Editing an antibody against a Vibrio HigA2-like protein

A tyrosine near the end of the target's tail lies against the antibody's light-chain framework, outside the usual binding loops. The target is a HigA2-like helix-turn-helix domain-containing protein from Vibrio, and the binder is an antibody Fv whose loops also meet the target's helices. All structures and outcomes here are computed, and none has been checked by experiment.

Target sequence: MENVKEAKDIRQDNQDIKYIIMDKIIHIKKINRYNQDLIGQMLSVSQPRVSDLLAKKTDKFSIDILLDYLRVFGWSLNLSMSKTGKLQVKLDKISPNFTGITYSHK

Starting design: VH: EVQLVQSGAEVKKPGSSVKVSCKASGGSFYHQFFSWVRQAPGQGLEWMGVILSIFGTTNYAQKFQGRVTITADESTSTAYMELSSLRSEDTAVYYCARFWPALGVLFSWGQGTLVTVSS VL: NFMLTQPHSVSESPGKTVTISCTRSSGSIGDNFVQWYQQRPGSAPTTVIYEGDQRPSGVPDRFSGSIDSSSNSASLTISGLKTEDEADYYCQSPAGGAFSAVFGGGTKLTVL

Computed backbone of the complex, before any changes:
């Protein structure tokens, strides 16, 4: 069996990725108690744009812009394919690469 | 790993302007958020402003509003800070630093640029 | 907004433990992450603690951070002091939606 994705399957994968990112942003907002005004400032977007994001209006956002938003909140998305061709999505917390750190050992 | 290299020391007269550069190397400039912090001789750290380079959005400390301009040039991977109407009190080491919005931490610093304002 | 207040100086002997406080003037210390920076003489600052209690890779575990809601303060604790720890130390928090950074006044640590 060939592992060729049809256009319908690709569109569903795109929707699933958008929902995963939006759900993560909503979760980050909840646990950090961010209000919508702060979200808008962090993402440099208008309040109507924040409302669309939090309502998970996937048709109004590209995957590219949602990945940019996710990174502002300190998370990245990892994509992989299973052996059966199923898309697998994992979110990883980004750790900053701190520089200039020098200490003697012991 | 992104290194920050700043332009060399400058001596300026009161009333003039200075523009300090901060070149990011060893990584992608995209998603780089830069903060500028100064330190007068024998004094503490003083935040000046930030640029969110992917959005072009800036925010300045009230003390510097109207005198400071922070810009970024993605094609050269360089951030800039320009301070106008210089006074002797602006004599300081000026640092750029990479800023992480989710944490609010300045996690990587340039080497600093001494700006001396004297007659 | 708020201010962060640190002692001007502290001193202690090698091998001992020192604690540097950082007291927030308004709002709760827990409302924003607290960072700590070390600045050795003539050098740029480096991060020793972020997110209140996290150490960047390469920072020894003798450096620790904590938050005390009852005193509305953060603390940097350095155990097993070494002469290389002699530096200025700054606490910092982001200010809310303005993406601003509020620094403490700094604490000079002398290791005698």
């Amino acid at each position: 069996m060939e592992n060729v994705k049809e256009a319908k399957d690709i569109r569903q994968d795109n929707q699933d990725i958008k929902y995963i990112i939006m759900d993560k942003i909503i979760h980050i907002k909840k646990i950090n108690r961010y209000n919508q005004d702060l979200i808008g400032q962090m993402l440099s977007v208008s309040q109507p744009r924040v409302s669309d994001l939090l309502a998970k209006k996937t048709d109004k956002f590209s995957i590219d812009i949602l990945l940019d938003y996710l990174r502002v909140f300190g998370w990245s998305l990892n994509l992989s394919m299973s052996k059966t061709g199923k898309l697998q999505v994992k979110l990883d917390k980004i750790s900053p690469n701190f520089t200039g750190i020098t200490y003697s050992h012991k | 790993e992104v290194q920050l290299v700043q332009s060399g020391a400058e001596v300026k007269k009161p009333g003039s302007s200075v523009k300090v550069s901060c070149k990011a190397s060893g990584g992608s400039f995209y998603h780089q958020f830069f903060s500028w912090v100064r330190q007068a001789p024998g004094q503490g750290l003083e935040w000046m402003g930030v640029i969110l380079s992917i959005f072009g959005t800036t925010n300045y400390a009230q003390k510097f509003q109207g005198r400071v301009t922070i810009t970024a040039d993605e094609s050269t991977s360089t951030a800039y800070m320009e301070l106008s109407s210089l006074r002797s009190e602006d004599t300081a080491v000026y640092y750029c630093a990479r800023f992480w919005p989710a944490l609010g931490v300045l996690f990587s610093w340039g080497q600093g640029t001494l700006v001396t304002v004297s007659s | 907004n708020f201010m962060l207040t640190q002692p001007h100086s502290v001193s202690e002997s090698p091998g001992k433990t020192v604690t540097i406080s950082c007291t927030r003037s308004s709002g709760s210390i827990g409302d924003n992450f607290v960072q700590w920076y070390q600045q050795r003489p003539g050098s740029a600052p480096t991060t020793v603690i972020y997110e209140g209690d996290q150490r960047p890779s390469g920072v020894p575990d003798r450096f620790s951070g904590s938050i005390d809601s009852s005193s509305n303060s953060a603390s940097l604790t350095i155990s097993g002091l070494k002469t290389e720890d002699e530096a200025d130390y700054y606490c910092q928090s982001p200010a809310g939606g303005a993406f601003s950074a509020v620094f403490g006044g700094g604490t000079k640590l002398t290791v005698l």

Numbering runs sequentially along each chain. Each candidate is compared with the parent, the best design so far.

Problem. Heavy-chain Pro101, in CDR-H3, grazes target Met42 and Val72. Does p.Pro101Ala make the association less stable?

Solution. Yes, predicted stability falls sharply, and the parent stays. No reliable pose emerges. Since proline makes little contact, its likely job is shaping the loop.

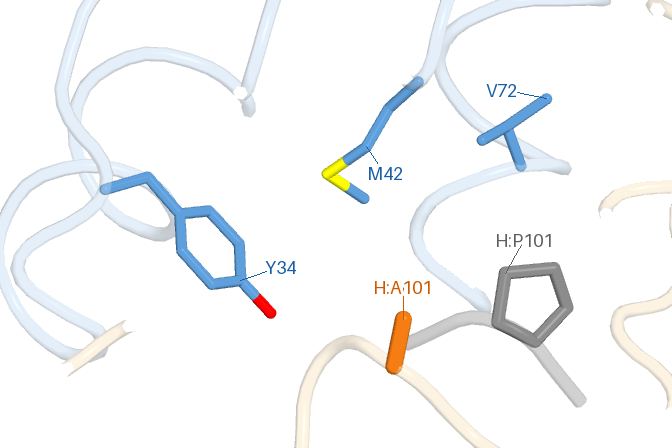
Heavy-chain p.Pro101Ala, old side chain gray and new orange, with target Tyr34, Met42 and Val72 in blue. Each close-up shows one of several predicted models, with close polar atoms joined by dashes; a bond that most other predictions lack is treated as absent in the text.

Problem. Heavy-chain Leu52 brushes target Gln41, Met42 and Ser44, and light-chain Gly96 brushes target Leu38. Suppose heavy-chain p.Leu52Tyr / light-chain p.Gly96Phe were present. Would the binder be poorer?

Solution. Yes, it is predicted to be poorer, and both edits are dropped. Phenylalanine packs against target Leu38, but tyrosine only skims target Ser44. Heavy-chain Phe107 loses its backbone hydrogen bond to target Thr99, so disturbance along the tail may outweigh the gains.

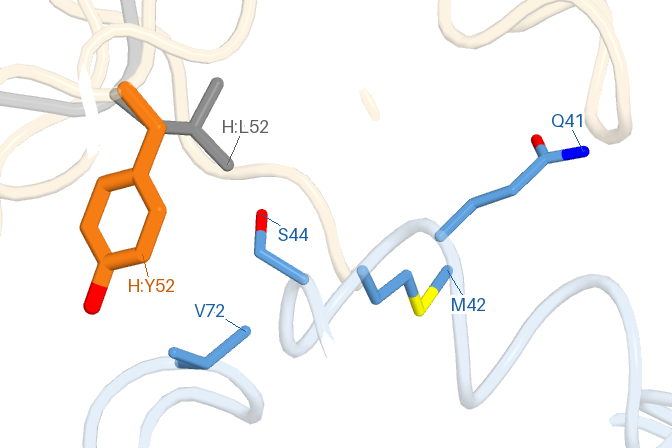
Heavy-chain p.Leu52Tyr with target Gln41, Met42, Ser44 and Val72.

Problem. Heavy-chain Ala102 bonds backbone to backbone with target Val72 and rests on Phe73. Heavy-chain Gly104 has no lasting contact, and light-chain Phe99 lies against target Gln41 and Met42. Would heavy-chain p.Ala102Pro / heavy-chain p.Gly104Leu / light-chain p.Phe99Leu outcompete the parent?

Solution. Yes, it is predicted to, and it becomes the parent. In a shifted pose, proline keeps target Phe73 while its backbone bonds to Tyr34. Heavy-chain Leu104 grazes target Leu38, and light-chain Leu99 adds a backbone hydrogen bond to target Gln41. A stiffer loop and a smaller light-chain residue may seat the helices better, though no edit can claim sole credit.

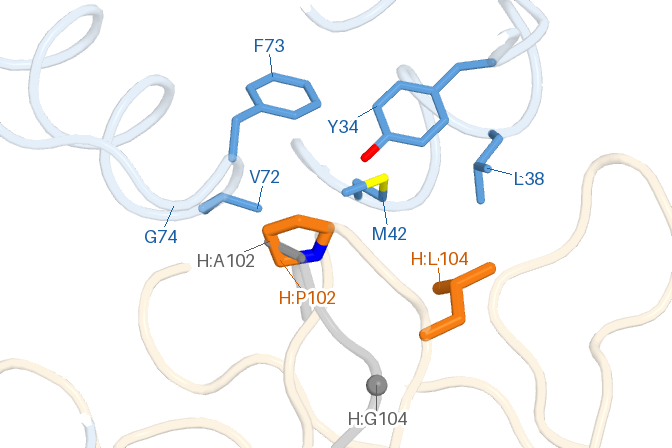
Heavy-chain p.Ala102Pro / p.Gly104Leu with target Tyr34, Leu38, Met42, Val72, Phe73 and Gly74.

Problem. Heavy-chain Pro101 now rests on target Val72, and heavy-chain Pro102 engages target Tyr34 and Phe73. Is p.Pro101Ile / p.Pro102Tyr likely to make the binder stickier?

Solution. No, it is modelled as far less sticky, so the parent stays. The pose moves: isoleucine reaches target Met42, Val72 and Phe73, but tyrosine makes only glancing contacts, without the Tyr34 bond. Removing both prolines probably loosens the loop.

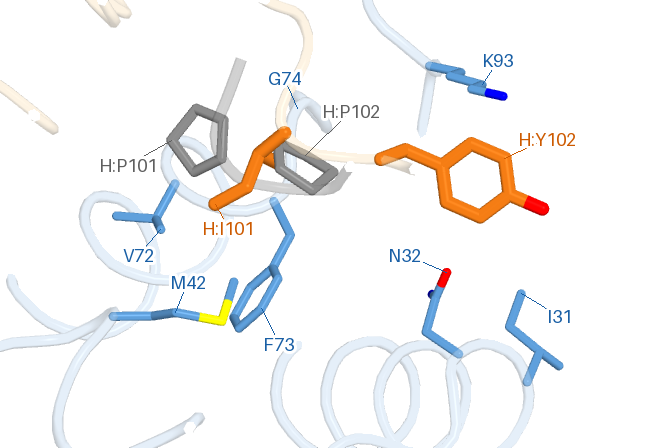
Heavy-chain p.Pro101Ile / p.Pro102Tyr with target residues including Met42, Val72, Phe73 and Lys93.

Problem. Heavy-chain His31 has no steady partner, heavy-chain Phe55 nestles against target Leu43, Asp68, Tyr69 and Val72, and light-chain Leu99 holds target Gln41. Does heavy-chain p.His31Tyr / heavy-chain p.Phe55Arg / light-chain p.Leu99Phe destabilize the association?

Solution. Yes, computed stability drops greatly, and the candidate is discarded. Without a trustworthy pose, contacts cannot explain why. Placing a charge against a largely hydrophobic patch is one suspect.

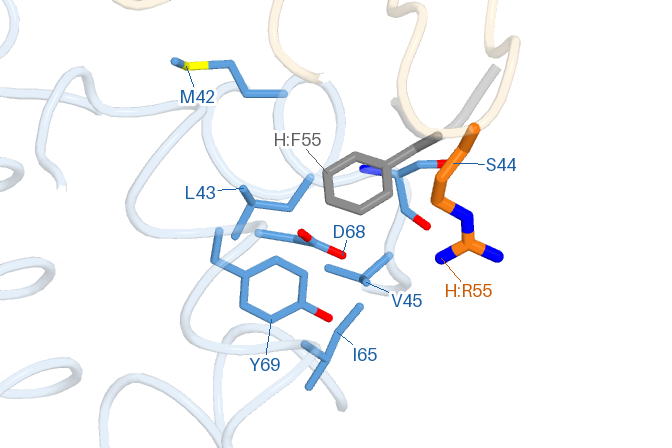
Heavy-chain p.Phe55Arg, laid onto the parent's pose, with target residues including Leu43, Asp68 and Tyr69.

Problem. Heavy-chain Phe33 lightly touches target Val72, as heavy-chain Asn59 does target Gln41. Suppose p.Phe33Met / p.Asn59Thr were present. Would the binder be poorer?

Solution. Yes, the prediction is poorer, and the parent stays. Methionine settles against target Val72, threonine makes no lasting contact, and heavy-chain Thr57 gains a hydrogen bond to target Ser44. These contacts do not explain the decline.

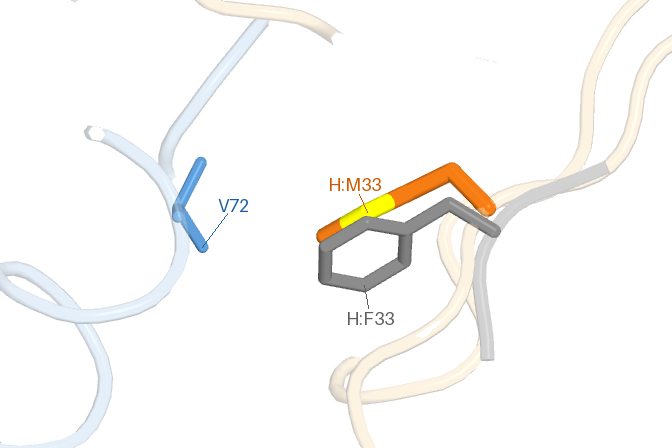
Heavy-chain p.Phe33Met with target Val72.

Problem. Heavy-chain Arg98 lacks steady target contact, while the backbone of light-chain Gly97 bonds to target Gln41. Would heavy-chain p.Arg98Ser / light-chain p.Gly97Phe outcompete the parent?

Solution. No, it is expected to lose heavily and is dropped. The pose shifts, serine finds no partner, and phenylalanine trades the bond for faint contact with target Asn35 and Leu38. The turn may need glycine, or arginine may support CDR-H3 from within.

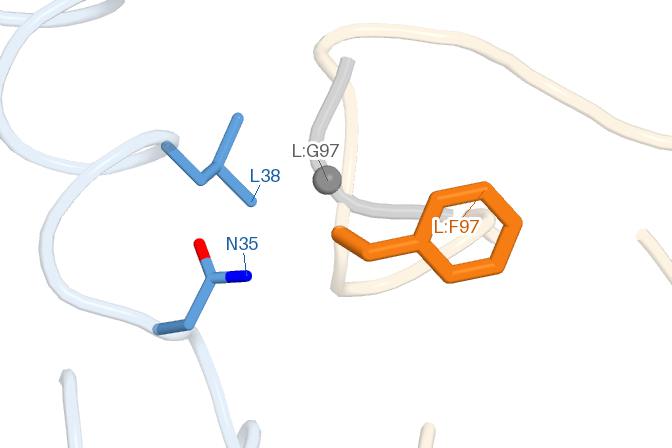
Light-chain p.Gly97Phe with target Asn35 and Leu38.

Problem. Neither heavy-chain Ser108 nor light-chain Glu51 consistently touches the target in this parent. Is heavy-chain p.Ser108Asn / light-chain p.Glu51Gly likely to make the binder stickier?

Solution. No, predicted stickiness is about unchanged, and the parent stays. Neither replacement engages the target, which probably explains the indifference.

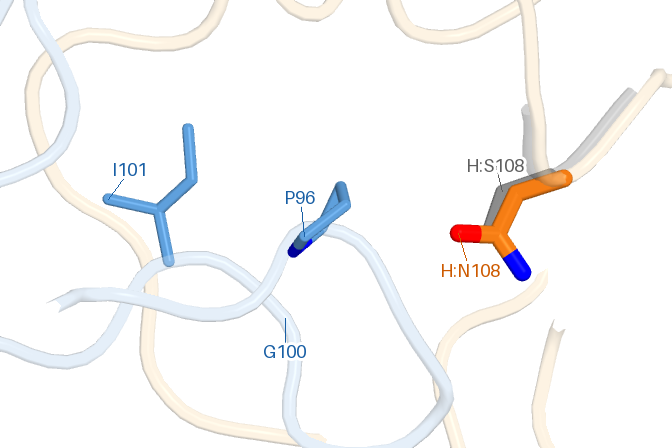
Heavy-chain p.Ser108Asn with target Pro96, Gly100 and Ile101.

Problem. Heavy-chain Phe55 covers the patch around target Leu43 and Val72, and light-chain Leu99 holds target Gln41. Does heavy-chain p.Phe55Arg / light-chain p.Leu99Phe make the association less stable?

Solution. Yes, it is modelled as much less stable, and neither edit is kept. In a new pose, arginine leaves the patch for target Gln41 and the Val45 backbone, while phenylalanine moves onto target Leu38 and Met42. Both the vacated patch and the lost Gln41 bond could contribute.

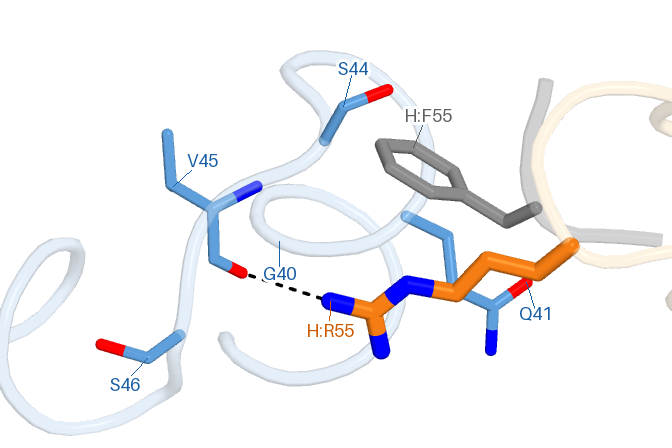
Heavy-chain p.Phe55Arg, with the parent laid onto the new pose, beside target residues including Gln41, Ser44 and Val45.

Problem. Light-chain Leu99 both packs against target Gln41 and bonds to it. Suppose p.Leu99Tyr alone were present. Would the binder be poorer?

Solution. Yes, far poorer by prediction, so leucine stays. Tyrosine leans on target Leu38, the pose shifts, and light-chain Gly97 also loses its bond to target Gln41. The ring seems too bulky for this seating of CDR-L3.

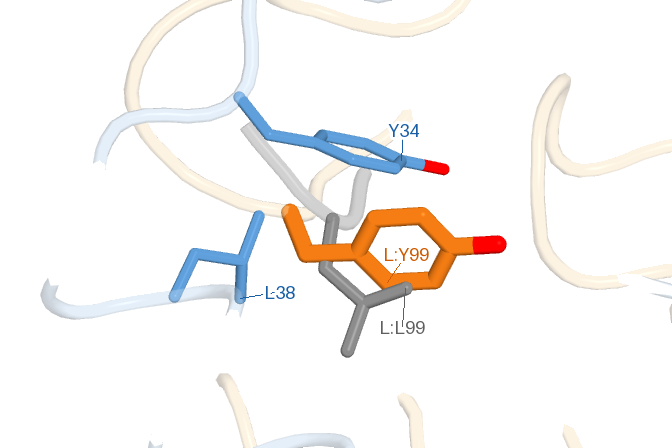
Light-chain p.Leu99Tyr, with the parent laid onto the new pose, beside target Tyr34 and Leu38.

Problem. Heavy-chain Arg98 has no regular target partner, whereas light-chain Leu99 has target Gln41. Would heavy-chain p.Arg98Ser / light-chain p.Leu99Gln outcompete the parent?

Solution. No, it is predicted to lose by a wide margin and is set aside. Glutamine bonds to target Ser44 and the Gln41 backbone, but the pose moves and heavy-chain Pro102 loses its bond to target Tyr34. New polar contacts apparently cannot compensate, and either edit could be responsible.

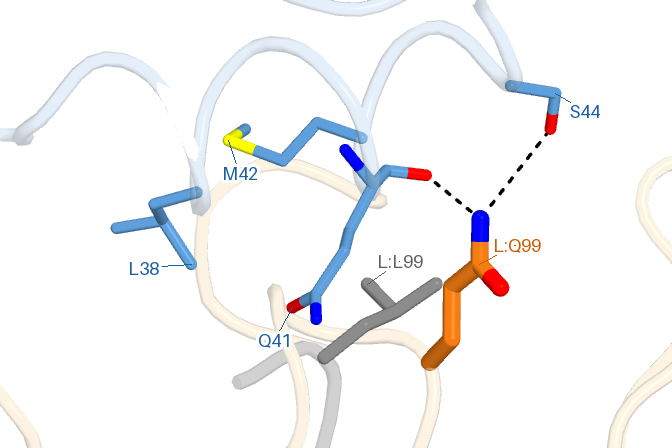
Light-chain p.Leu99Gln with target Leu38, Gln41, Met42 and Ser44.

Problem. Light-chain Leu99 lies against target Gln41 and bonds to it through its own backbone. Is p.Leu99Gly likely to make the binder stickier?

Solution. No, expected stickiness falls steeply, and leucine remains. The complex has no dependable pose. Glycine probably removes useful packing and leaves the loop too flexible.

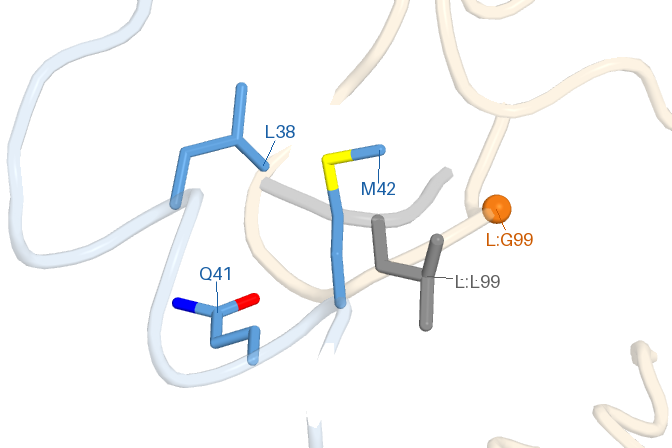
Light-chain p.Leu99Gly with target Leu38, Gln41 and Met42.

Problem. Heavy-chain Tyr30, in CDR-H1, only skims target Arg71. Does p.Tyr30Arg make the association less stable?

Solution. No, predicted stability rises, and this candidate becomes the parent. Arginine forms a salt bridge with target Asp68. With nothing else edited, that charge pairing is the likely cause.

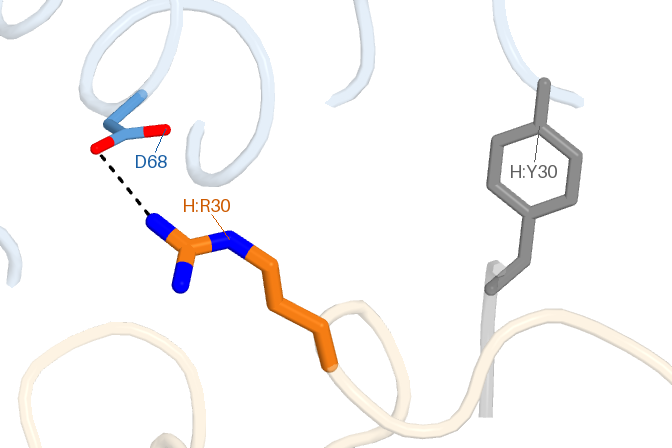
Heavy-chain p.Tyr30Arg, with the earlier binder laid onto the new pose, beside target Asp68.

Problem. Heavy-chain Thr57 brushes target Gln41, Met42 and Ser44, and heavy-chain Pro102 engages target Tyr34 and Phe73. Suppose p.Thr57Asn / p.Pro102Tyr were present. Would the binder be poorer?

Solution. Yes, it is computed to be poorer, and the parent stays. Asparagine bonds to the target Gln41 backbone, while tyrosine keeps proline's partners and adds target Ile28 and Lys93. However, heavy-chain Trp100 leaves target Phe98. Lost loop rigidity may cost more than the added contacts repay.

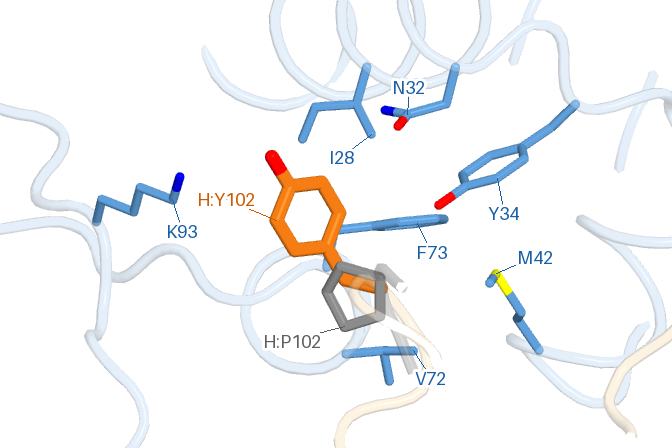
Heavy-chain p.Pro102Tyr with target residues including Ile28, Tyr34, Phe73 and Lys93.

Problem. Heavy-chain Pro101 rests on target Val72, and heavy-chain Phe107 on target Pro96 and Phe98. Would p.Pro101Tyr / p.Phe107Tyr outcompete the parent?

Solution. No, it is predicted to fall far behind and is dropped. Heavy-chain Tyr101 reaches target Tyr34, Leu38 and Met42, and heavy-chain Tyr107 adds target Asn97, but light-chain Asp31 loses its salt bridge with target Arg33. Removing proline is the likelier cause, given the alanine candidate.

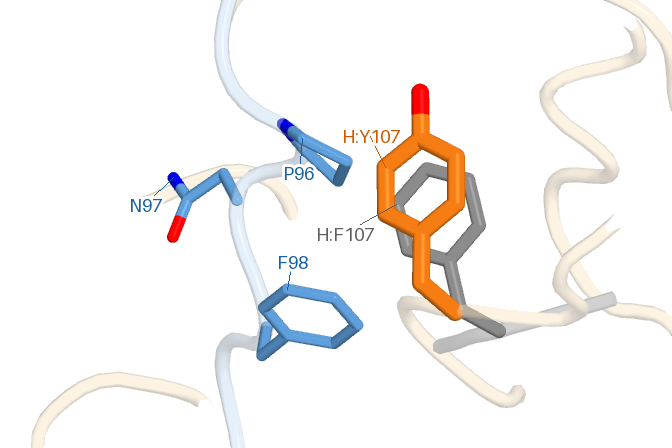
Heavy-chain p.Phe107Tyr with target Pro96, Asn97 and Phe98.

Problem. Heavy-chain His31 now touches and hydrogen-bonds to target Arg71, while heavy-chain Phe107 lies on target Pro96 and Phe98. Is p.His31Tyr / p.Phe107Asp likely to make the binder stickier?

Solution. Yes, it is modelled as stickier, and both edits are kept. Tyrosine bonds to target Asp68 while still touching Arg71. Aspartate retains phenylalanine's partners, bonds to the target Asn97 backbone and pairs backbone to backbone with Thr99. Neighbouring heavy-chain Ser108 also bonds to both. Better hydrogen bonding at helix and tail probably helps, though the edits' shares cannot be separated.

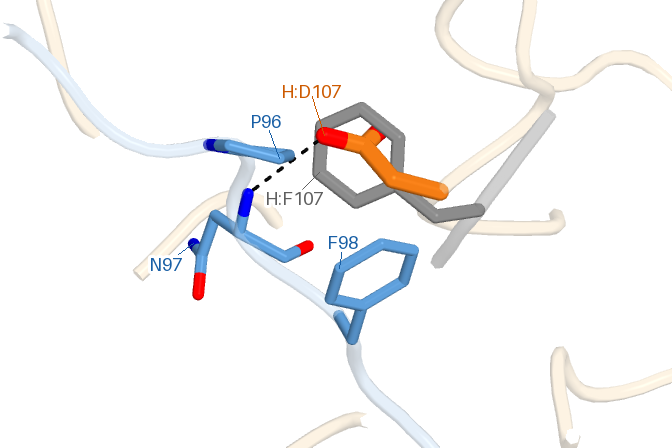
Heavy-chain p.Phe107Asp with target Pro96, Asn97 and Phe98.

This candidate is the best overall, with a confidently modelled interface and far better predicted binding than the start. It carries heavy-chain p.Tyr30Arg / p.His31Tyr / p.Ala102Pro / p.Gly104Leu / p.Phe107Asp and light-chain p.Phe99Leu.

Final design: VH: EVQLVQSGAEVKKPGSSVKVSCKASGGSFRYQFFSWVRQAPGQGLEWMGVILSIFGTTNYAQKFQGRVTITADESTSTAYMELSSLRSEDTAVYYCARFWPPLLVLDSWGQGTLVTVSS VL: NFMLTQPHSVSESPGKTVTISCTRSSGSIGDNFVQWYQQRPGSAPTTVIYEGDQRPSGVPDRFSGSIDSSSNSASLTISGLKTEDEADYYCQSPAGGALSAVFGGGTKLTVL

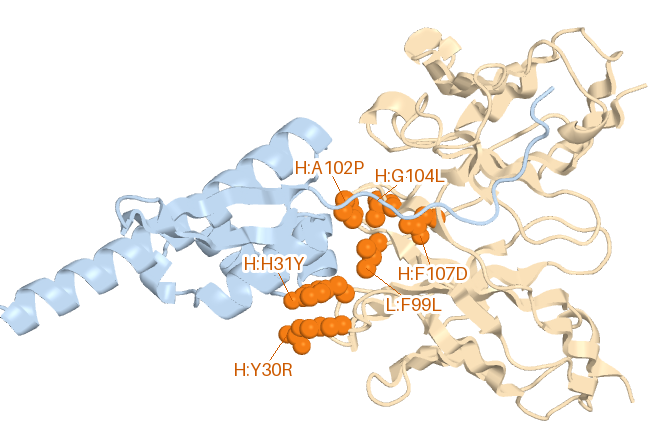
The final complex, target pale blue and binder pale orange, with side chains that differ from the start as orange spheres.

At the helices, the predictions favor a positive charge at heavy-chain 30 facing target Asp68, a hydrophobic ring at heavy-chain 55 over target Leu43, Tyr69 and Val72, and prolines at heavy-chain 101 and 102. Beside target Gln41, they favor light-chain Gly97 and a medium aliphatic side chain at light-chain 99. Heavy-chain Tyr31 and Asp107, both able to hydrogen-bond, are favored as a pair. Heavy-chain Trp100 and the light-chain framework hold the target's tail, including Pro96, Phe98 and Tyr103, though those binder residues go untested.

The predictions disfavor replacing heavy-chain Pro101 and putting tyrosine or glycine at light-chain 99. On evidence from combined edits only, they also disfavor arginine at heavy-chain 55, tyrosine at heavy-chain 102 and serine at heavy-chain 98. Extra contacts alone are a poor guide, since several candidates gain them and still lose predicted affinity.